# Mutating a minibinder against a phage head closure protein

The target is a phage head closure protein from Hyphomicrobiaceae.

Target sequence: MSSVKRPPPIGAMRDRFVLEAPTRTADGSGGVYETWIAIAEVWGALIASSGSERFVNGRIEGRITHEVWIRTRADVAPSTRLRLGTRLLHIRAVLIGDQVRHRMRLLCEERDL

Starting binder sequence: SEEMLKRVEEIVREYIEDVINHPEVTDPEEAADRIASSDQEEDRLAAKLIFENMDEIKRRVAAKAAAQ

Structure prediction before any mutation:
Amino acid sequence: MSSVKRPPPIGAMRDRFVLEAPTRTADGSGGVYETWIAIAEVWGALIASSGSERFVNGRIEGRITHEVWIRTRADVAPSTRLRLGTRLLHIRAVLIGDQVRHRMRLLCEERDL
Amino acid sequence: SEEMLKRVEEIVREYIEDVINHPEVTDPEEAADRIASSDQEEDRLAAKLIFENMDEIKRRVAAKAAAQ
């Protein structure tokens, strides 16, 4: 019914996400491929979005399908992504509130690639 | 350090608040295990303190439930 704006309780942060960062990997012939490496495993709460939330920078380049709440950390950015098993959640916005309980809210688009 | 101790105390306080106020989703041992698996030192230290006091924490949770 109502939108949840408060951080979920810690017991609800029970999904084990793999935080991944892109790297360039040499192909042995002078070219490179982009690959994704795990940089951390984090507990979080995965919440389906109502579809009313938009990319914060004023540009809509994809739909926000989920929000993920994790504990605040410096190495999460829109250049990183979250993996939950076979599910890939591309981070479109990182929202950090100073008055929230050391939590950060990640606006994500799930992709099937 | 004094700032790490303050952050550890905040983590423990938030944990206790959640086990007491959200028992439908916050099991004390499961939540503490998740905190203990963190790559952040203050989380691991907080989990150590939580486990060292788990019996007392469970008694407080049970007492609060009985009072309601």
């Amino acid at each position: 019914m109502s939108s949840v704006k408060r951080p979920p309780p810690i017991g609800a942060m029970r999904d084990r996400f793999v935080l991944e960062a892109p790297t360039r990997t040499a192909d042995g012939s002078g070219g490179v491929y982009e690959t994704w490496i795990a940089i951390a495993e984090v507990w979080g709460a995965l919440i389906a979005s109502s579809g009313s939330e938009r990319f914060v920078n004023g540009r809509i380049e994809g739909r926000i399908t989920h929000e993920v709440w994790i504990r605040t950390r410096a190495d999460v950015a829109p250049s990183t992504r979250l993996r939950l098993g076979t599910r890939l959640l591309h981070i479109r916005a990182v929202l950090i509130g100073d008055q929230v309980r050391h939590r950060m809210r990640l606006l994500c688009e799930e992709r099937d690639l | 350090s004094e700032e790490m101790l303050k952050r550890v105390e905040e983590i423990v306080r938030e944990y206790i608040e959640d086990v007491i106020n959200h028992p439908e989703v916050t099991d004390p041992e499961e939540a503490a295990d998740r905190i203990a698996s963190s790559d952040q030192e203050e989380d691991r230290l907080a989990a150590k303190l939580i486990f060292e006091n788990m019996d007392e924490i469970k008694r407080r949770v049970a007492a609060k439930a009985a009072a309601q």

All structures and binding outcomes here are computer predictions, not laboratory measurements.

## R34T

Q: What happens when R34, in the binder's second helix, becomes threonine?

A: Predicted binding is sharply reduced. The arginine lies against target R14 and W43 and hydrogen-bonds to the backbone of target G11 and M13. With threonine, the model finds no reliable placement for the binder, perhaps because a short side chain cannot span that surface. The starting sequence remains the working design.

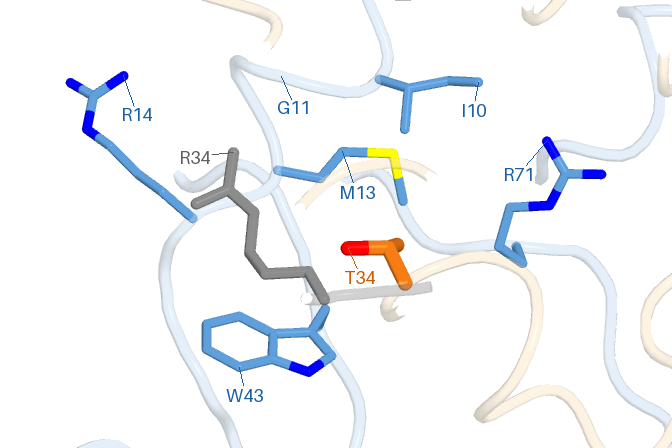
R34T beside target G11, M13, R14 and W43, with the old side chain gray, the new one orange and target residues blue. Throughout, dashed lines are the polar contacts of just the one model drawn; the text goes by what most predictions agree on, which may be fewer bonds.

## D18W

Q: How does tryptophan fare in place of D18, in the first helix?

A: The mutant is far less likely to bind, by the model. Aspartate sits against target P9 and I10, accepts a hydrogen bond from the I10 backbone and forms a salt bridge with target R101. Tryptophan can supply neither polar interaction, and no dependable complex emerges. D18 stays.

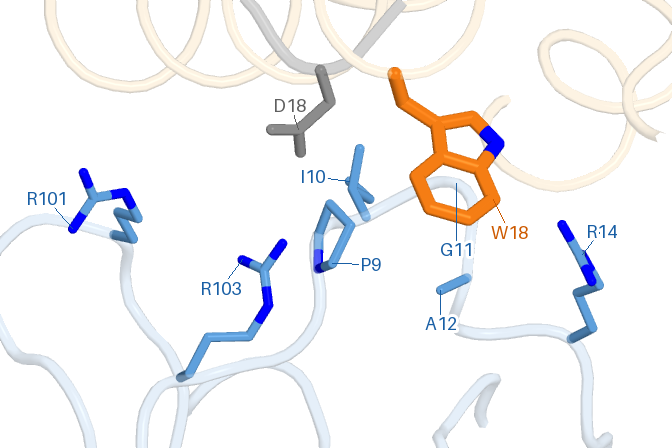
D18W with target P9, I10, R101 and R103.

## R7L

Q: What does leucine do at position 7, early in the first helix?

A: Predicted affinity rises, and R7L joins the working design. Neither side chain touches the target consistently, while binder E14, E17 and D18 lose contacts with target R101. These changes do not explain the gain, although removing a positive charge may suit this arginine-rich site.

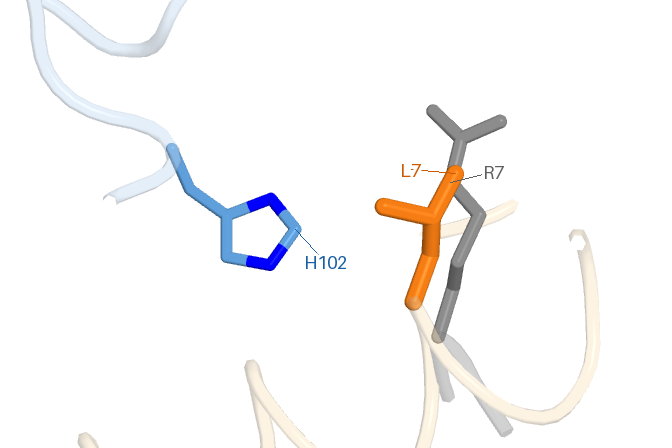
R7L near target H102.

## Y15E

Q: Suppose Y15, also in the first helix, becomes glutamate?

A: The mutation is predicted to be strongly deleterious. Tyrosine only grazes target I10, whereas glutamate forms salt bridges with target R71 and R103 and a hydrogen bond to H102. Neighboring contacts shift too: binder E14 loses its bridge to target R103, and binder D18 stops packing against target I10. The new ion pairs may not repay that rearrangement or the loss of the ring. Y15 is kept.

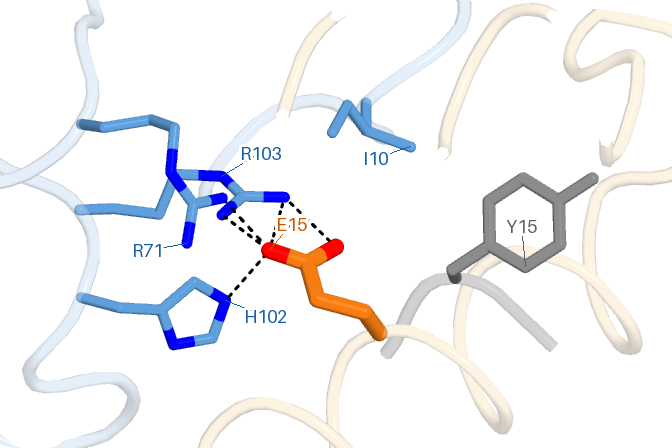
Y15E among target I10, R71, H102 and R103.

## D18I

Q: And if position 18 takes isoleucine?

A: Predicted affinity falls steeply. In the working design, aspartate still hydrogen-bonds to the backbone of target I10, and its salt bridge now goes to target R103. The isoleucine mutant has no trustworthy docked structure and is dropped. Since hydrophobic residues of very different sizes both fare badly, the carboxylate is probably what matters.

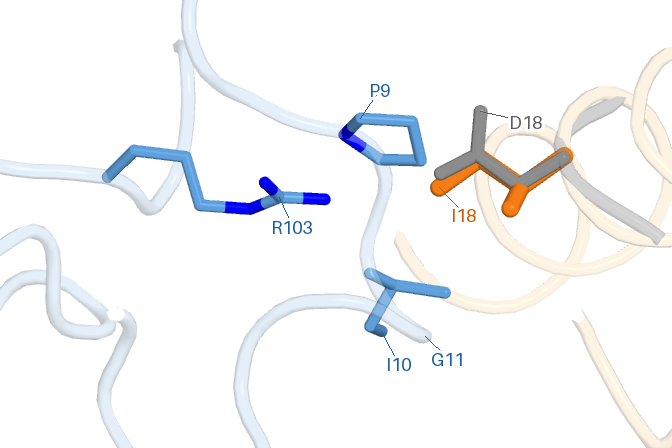
D18I laid onto the earlier design's pose, with target P9, I10, G11 and R103.

## A31S/I35L

Q: What comes of making A31S and I35L together in the second helix?

A: The pair is predicted to bind much more weakly and is set aside. Binder A31 has no consistent target partner, and binder I35 rests on target I10. Serine adds polarity and leucine moves a branch point, but with no credible complex and both changed at once, this mutant cannot tell us which is responsible.

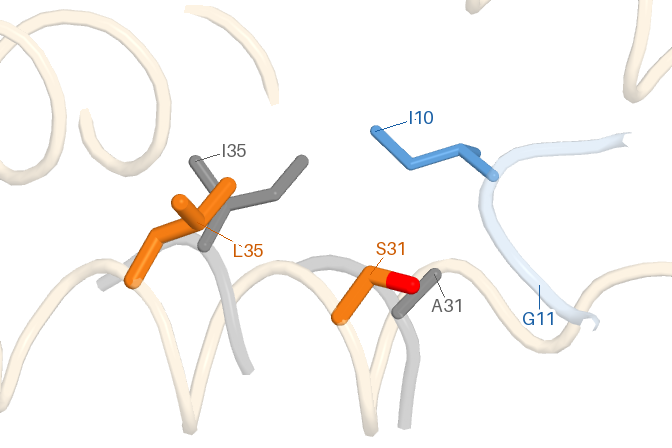
A31S/I35L laid onto the earlier design's pose, near target I10 and G11.

## R34Y

Q: What is the effect of tyrosine at position 34?

A: Predicted binding drops heavily, so arginine stays. A ring could in principle stack against target W43, yet the model cannot place this mutant with confidence. Tyrosine probably lacks the flexibility and hydrogen-bond donors that let arginine reach the backbone of target G11 and M13.

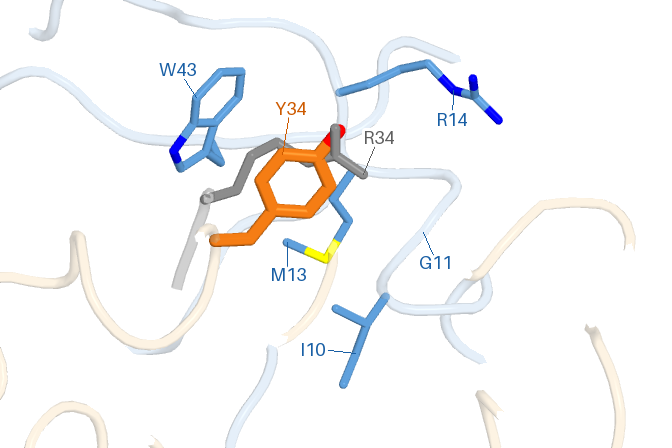
R34Y with target G11, M13, R14 and W43.

## R13E

Q: What follows from reversing a charge in the first helix with R13E?

A: Predicted binding is essentially unchanged, and the mutation is not adopted. Neither residue engages the target steadily, although binder Q40 loses a hydrogen bond to the backbone of target T72. Making the binder more negative is evidently not enough by itself.

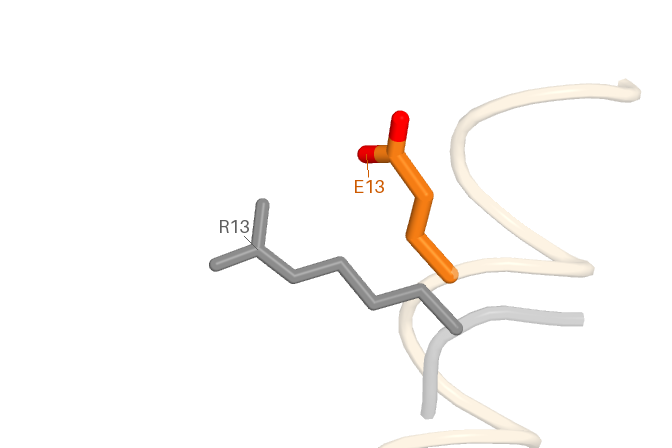
R13E, with no target residue close enough to be drawn.

## Q40E

Q: How about Q40E, in the loop after the second helix?

A: By the model, binding becomes far less likely, and Q40 is retained. Glutamine hydrogen-bonds to the backbone of target T72, while the glutamate mutant finds no convincing position. That bond alone is a poor explanation, since R13E loses it without predicted harm. The added charge, next to binder D39, may be the difficulty.

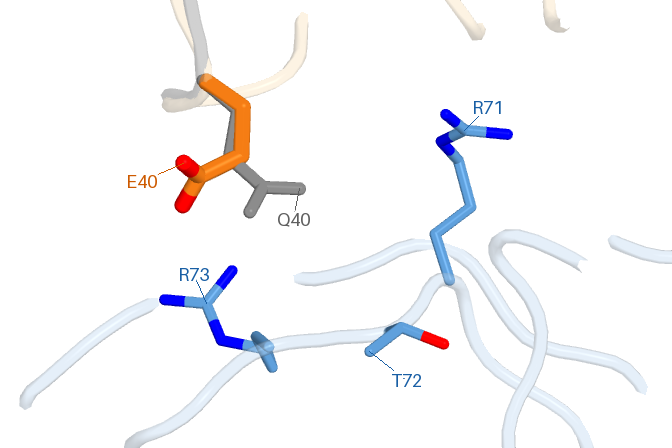
Q40E laid onto the earlier design's pose, beside target R71, T72 and R73.

## R34H

Q: Where does histidine at position 34 leave the design?

A: It is predicted to bind far more weakly and is discarded. Histidine still packs against target W43, but loses arginine's backbone hydrogen bonds and its contact with target R14. A new salt bridge from binder E30 to target R14 does not compensate. Together, the substitutions here suggest that arginine's reach and hydrogen bonding outweigh any repulsion from target R14.

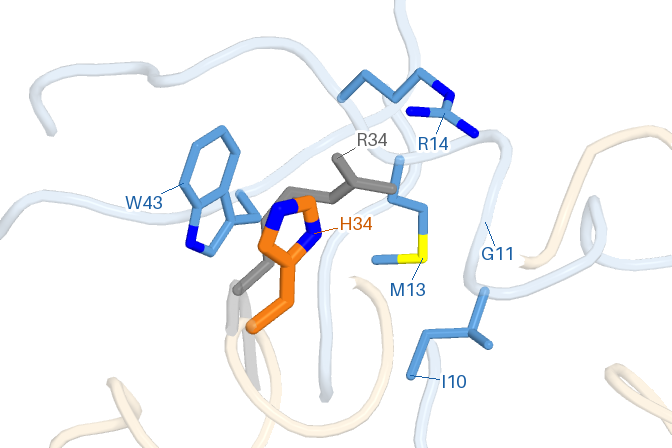
R34H with target G11, M13, R14 and W43.

## I35L/A65K

Q: What happens when I35L is paired with A65K, in the third helix?

A: Predicted binding is improved, and both mutations enter the working design. Where isoleucine touches target I10, leucine lies against target R71, whose long side chain offers some nonpolar surface. Position 65 makes no lasting target contact either way. Binder E10 gains a salt bridge to target R101, and binder Q40 loses its backbone hydrogen bond.

Neither mutation is tested alone, so the credit cannot be divided. Still, leucine can clearly be accommodated, which casts suspicion on the serine in A31S/I35L.

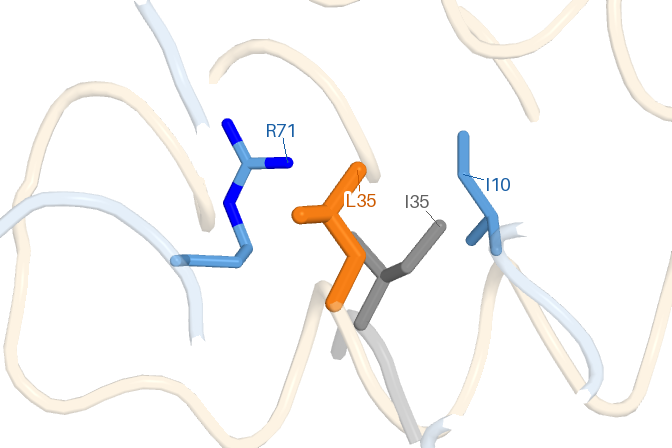
I35L with target I10 and R71.

## I11T

Q: How does the design respond to threonine at position 11, in the first helix?

A: Predicted affinity falls a long way, and I11 stays. Isoleucine packs against target H102, and the threonine mutant yields no reliable complex. Threonine is also branched, but smaller and more polar, so a close nonpolar fit is probably lost.

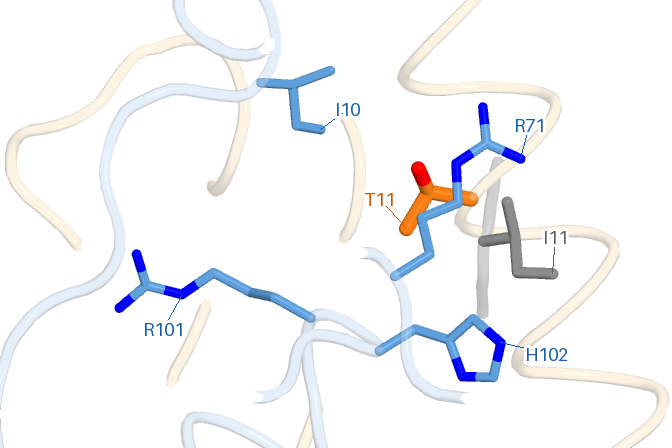
I11T with target I10, R71, R101 and H102.

## T26D/A31S

Q: What about T26D, in the loop before the second helix, together with A31S?

A: The combination is predicted to be highly deleterious and is not kept. Binder T26 packs against target G11 and hydrogen-bonds to its backbone, while binder A31 now brushes target I10. Aspartate lacks threonine's hydroxyl and methyl, and serine brings polarity near a hydrophobic side chain. Either could explain why the model cannot dock this mutant convincingly.

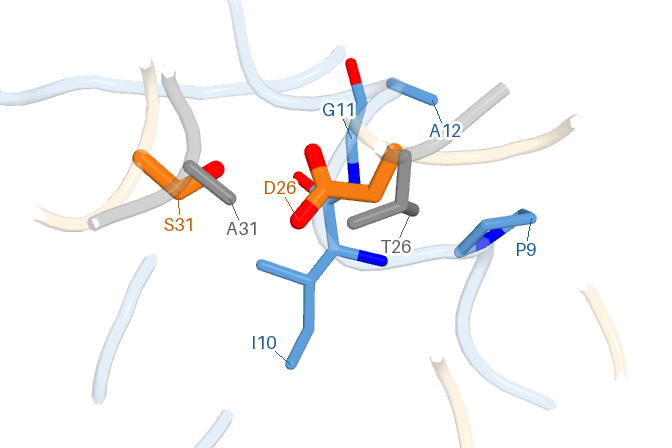
T26D/A31S laid onto the earlier design's pose, beside target P9, I10, G11 and A12.

## I11T/T26D

Q: What results from combining I11T with T26D?

A: Predicted binding is greatly reduced, leaving the working design as it is. The mutations alter the residues facing target H102 and G11, and no dependable structure results. I11T alone already has a large predicted cost, so we learn little about T26D.

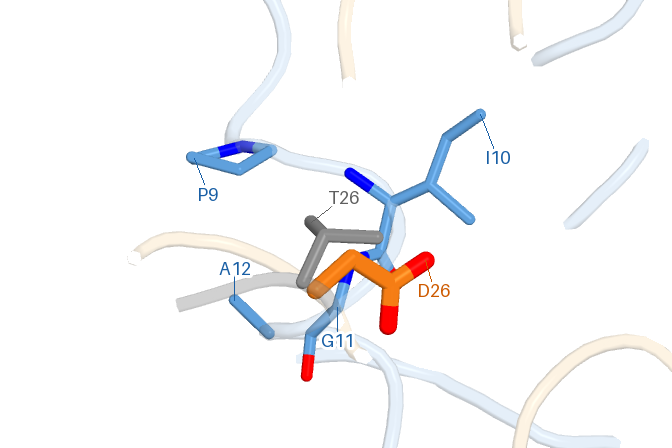
T26D laid onto the earlier design's pose, with target P9, I10, G11 and A12.

## I11T/A31S

Q: And I11T with A31S?

A: This mutant is much less likely to bind, by the model, and is dropped. Hydroxyls replace nonpolar groups near target H102 and I10, and the binder's placement is again uncertain. Every mutant containing A31S fares badly, but I11T could account for this one, so the case against serine remains indirect.

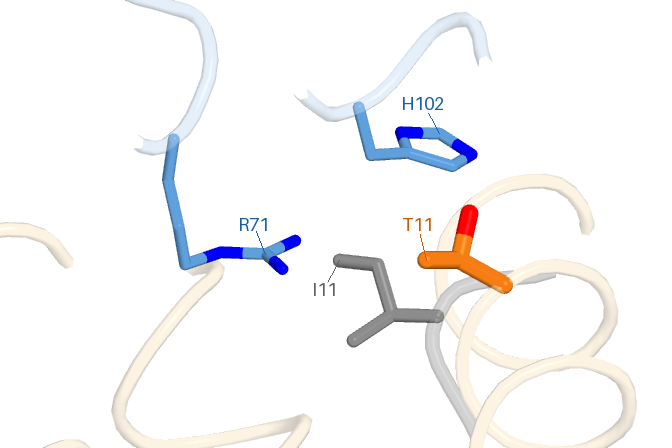
I11T laid onto the earlier design's pose, near target R71 and H102.

## E3A

Q: What does alanine do in place of E3, near the binder's N-terminus?

A: The mutation is predicted to be neutral and is not carried forward. Neither glutamate nor alanine makes a persistent target contact, so this charge appears dispensable.

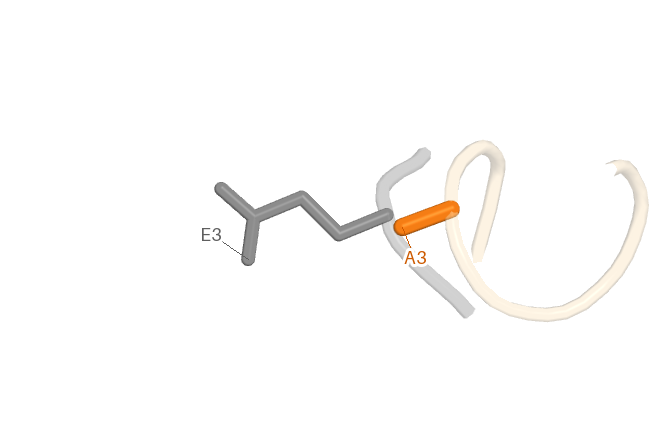
E3A, with no target residue near enough to be drawn.

## D39N

Q: What happens when D39, in the loop after the second helix, becomes asparagine?

A: The mutant is predicted to bind more tightly and becomes the working design. A salt bridge with target R73 gives way to a hydrogen bond with the same residue. Elsewhere, binder Y15 gains packing against target I10 and R71, and binder T26 against target I10, while binder E10 loses its bridge to target R101. A neutral amide may cost less to strip of water, or may let the binder settle more snugly.

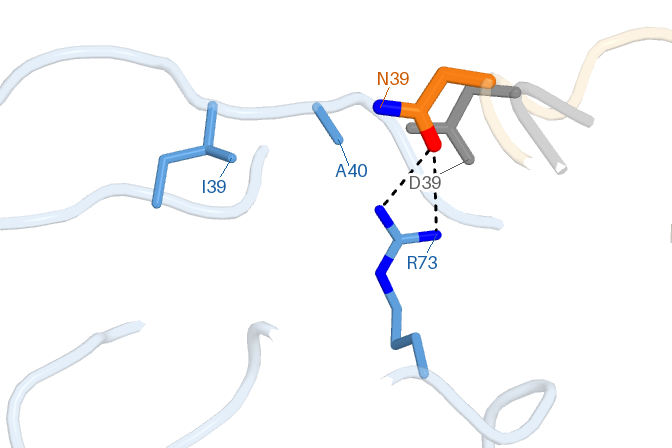
D39N with target I39, A40 and R73.

## I11Y

Q: How does tyrosine fare at position 11?

A: Predicted affinity drops sharply, so isoleucine remains. It now packs against both target R71 and H102, and the tyrosine mutant has no credible bound arrangement. With both smaller and larger hydroxyl-bearing residues disfavored, the site appears to need a medium-sized nonpolar side chain.

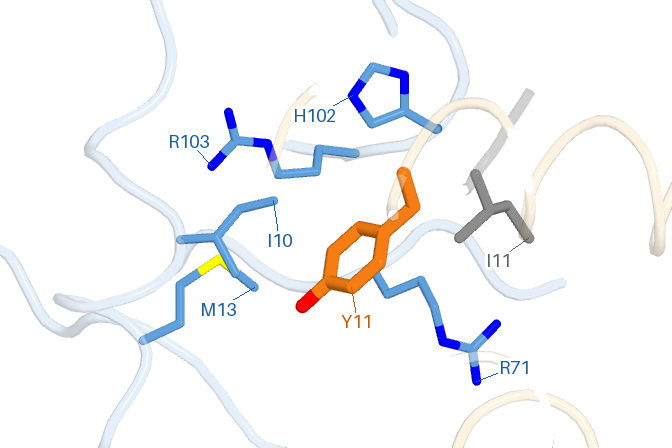
I11Y among target I10, M13, R71, H102 and R103.

## What this target wants from a binder

The best design is R7L/I35L/D39N/A65K. It is predicted to bind far more tightly than the starting sequence, with a confidently modelled interface.

Final binder sequence: SEEMLKLVEEIVREYIEDVINHPEVTDPEEAADRLASSNQEEDRLAAKLIFENMDEIKRRVAAKKAAQ

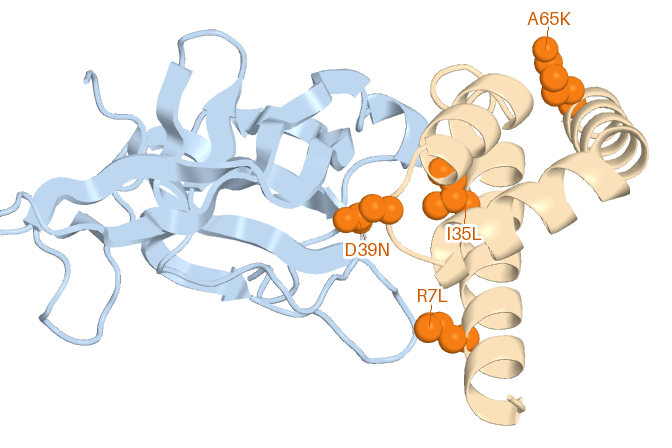
The final complex, with the target pale blue, the binder pale orange and side chains that differ from the start as orange spheres.

Around target P9, I10 and G11, the predictions favor close packing combined with backbone hydrogen bonds. Binder D18 and T26 supply both, supported by packing from H22 and V25. Position 18 favors a carboxylate over hydrophobic replacements. Keeping T26 and A31 is prudent, although neither is mutated alone.

Around target R71 and H102, the predictions favor nonpolar surface: binder L7 against H102, I11 against both, and Y15 and L35 against R71. Binder E14 and D43 add salt bridges to target R103 and R71, respectively.

At target R14 and W43, the model prefers arginine at binder position 34, even though its earlier backbone hydrogen bonds are absent from the final complex. Nearby, binder S37 hydrogen-bonds to target R16 and W43. At target T72 and R73, it favors the neutral amides of binder N39 and Q40.

The predictions argue against threonine or tyrosine at binder position 11, against threonine, tyrosine or histidine at 34, and against adding acids simply because the target is rich in arginine. Glutamate at binder position 15 or 40 sharply lowers predicted affinity, whereas giving up the salt bridge at 39 raises it.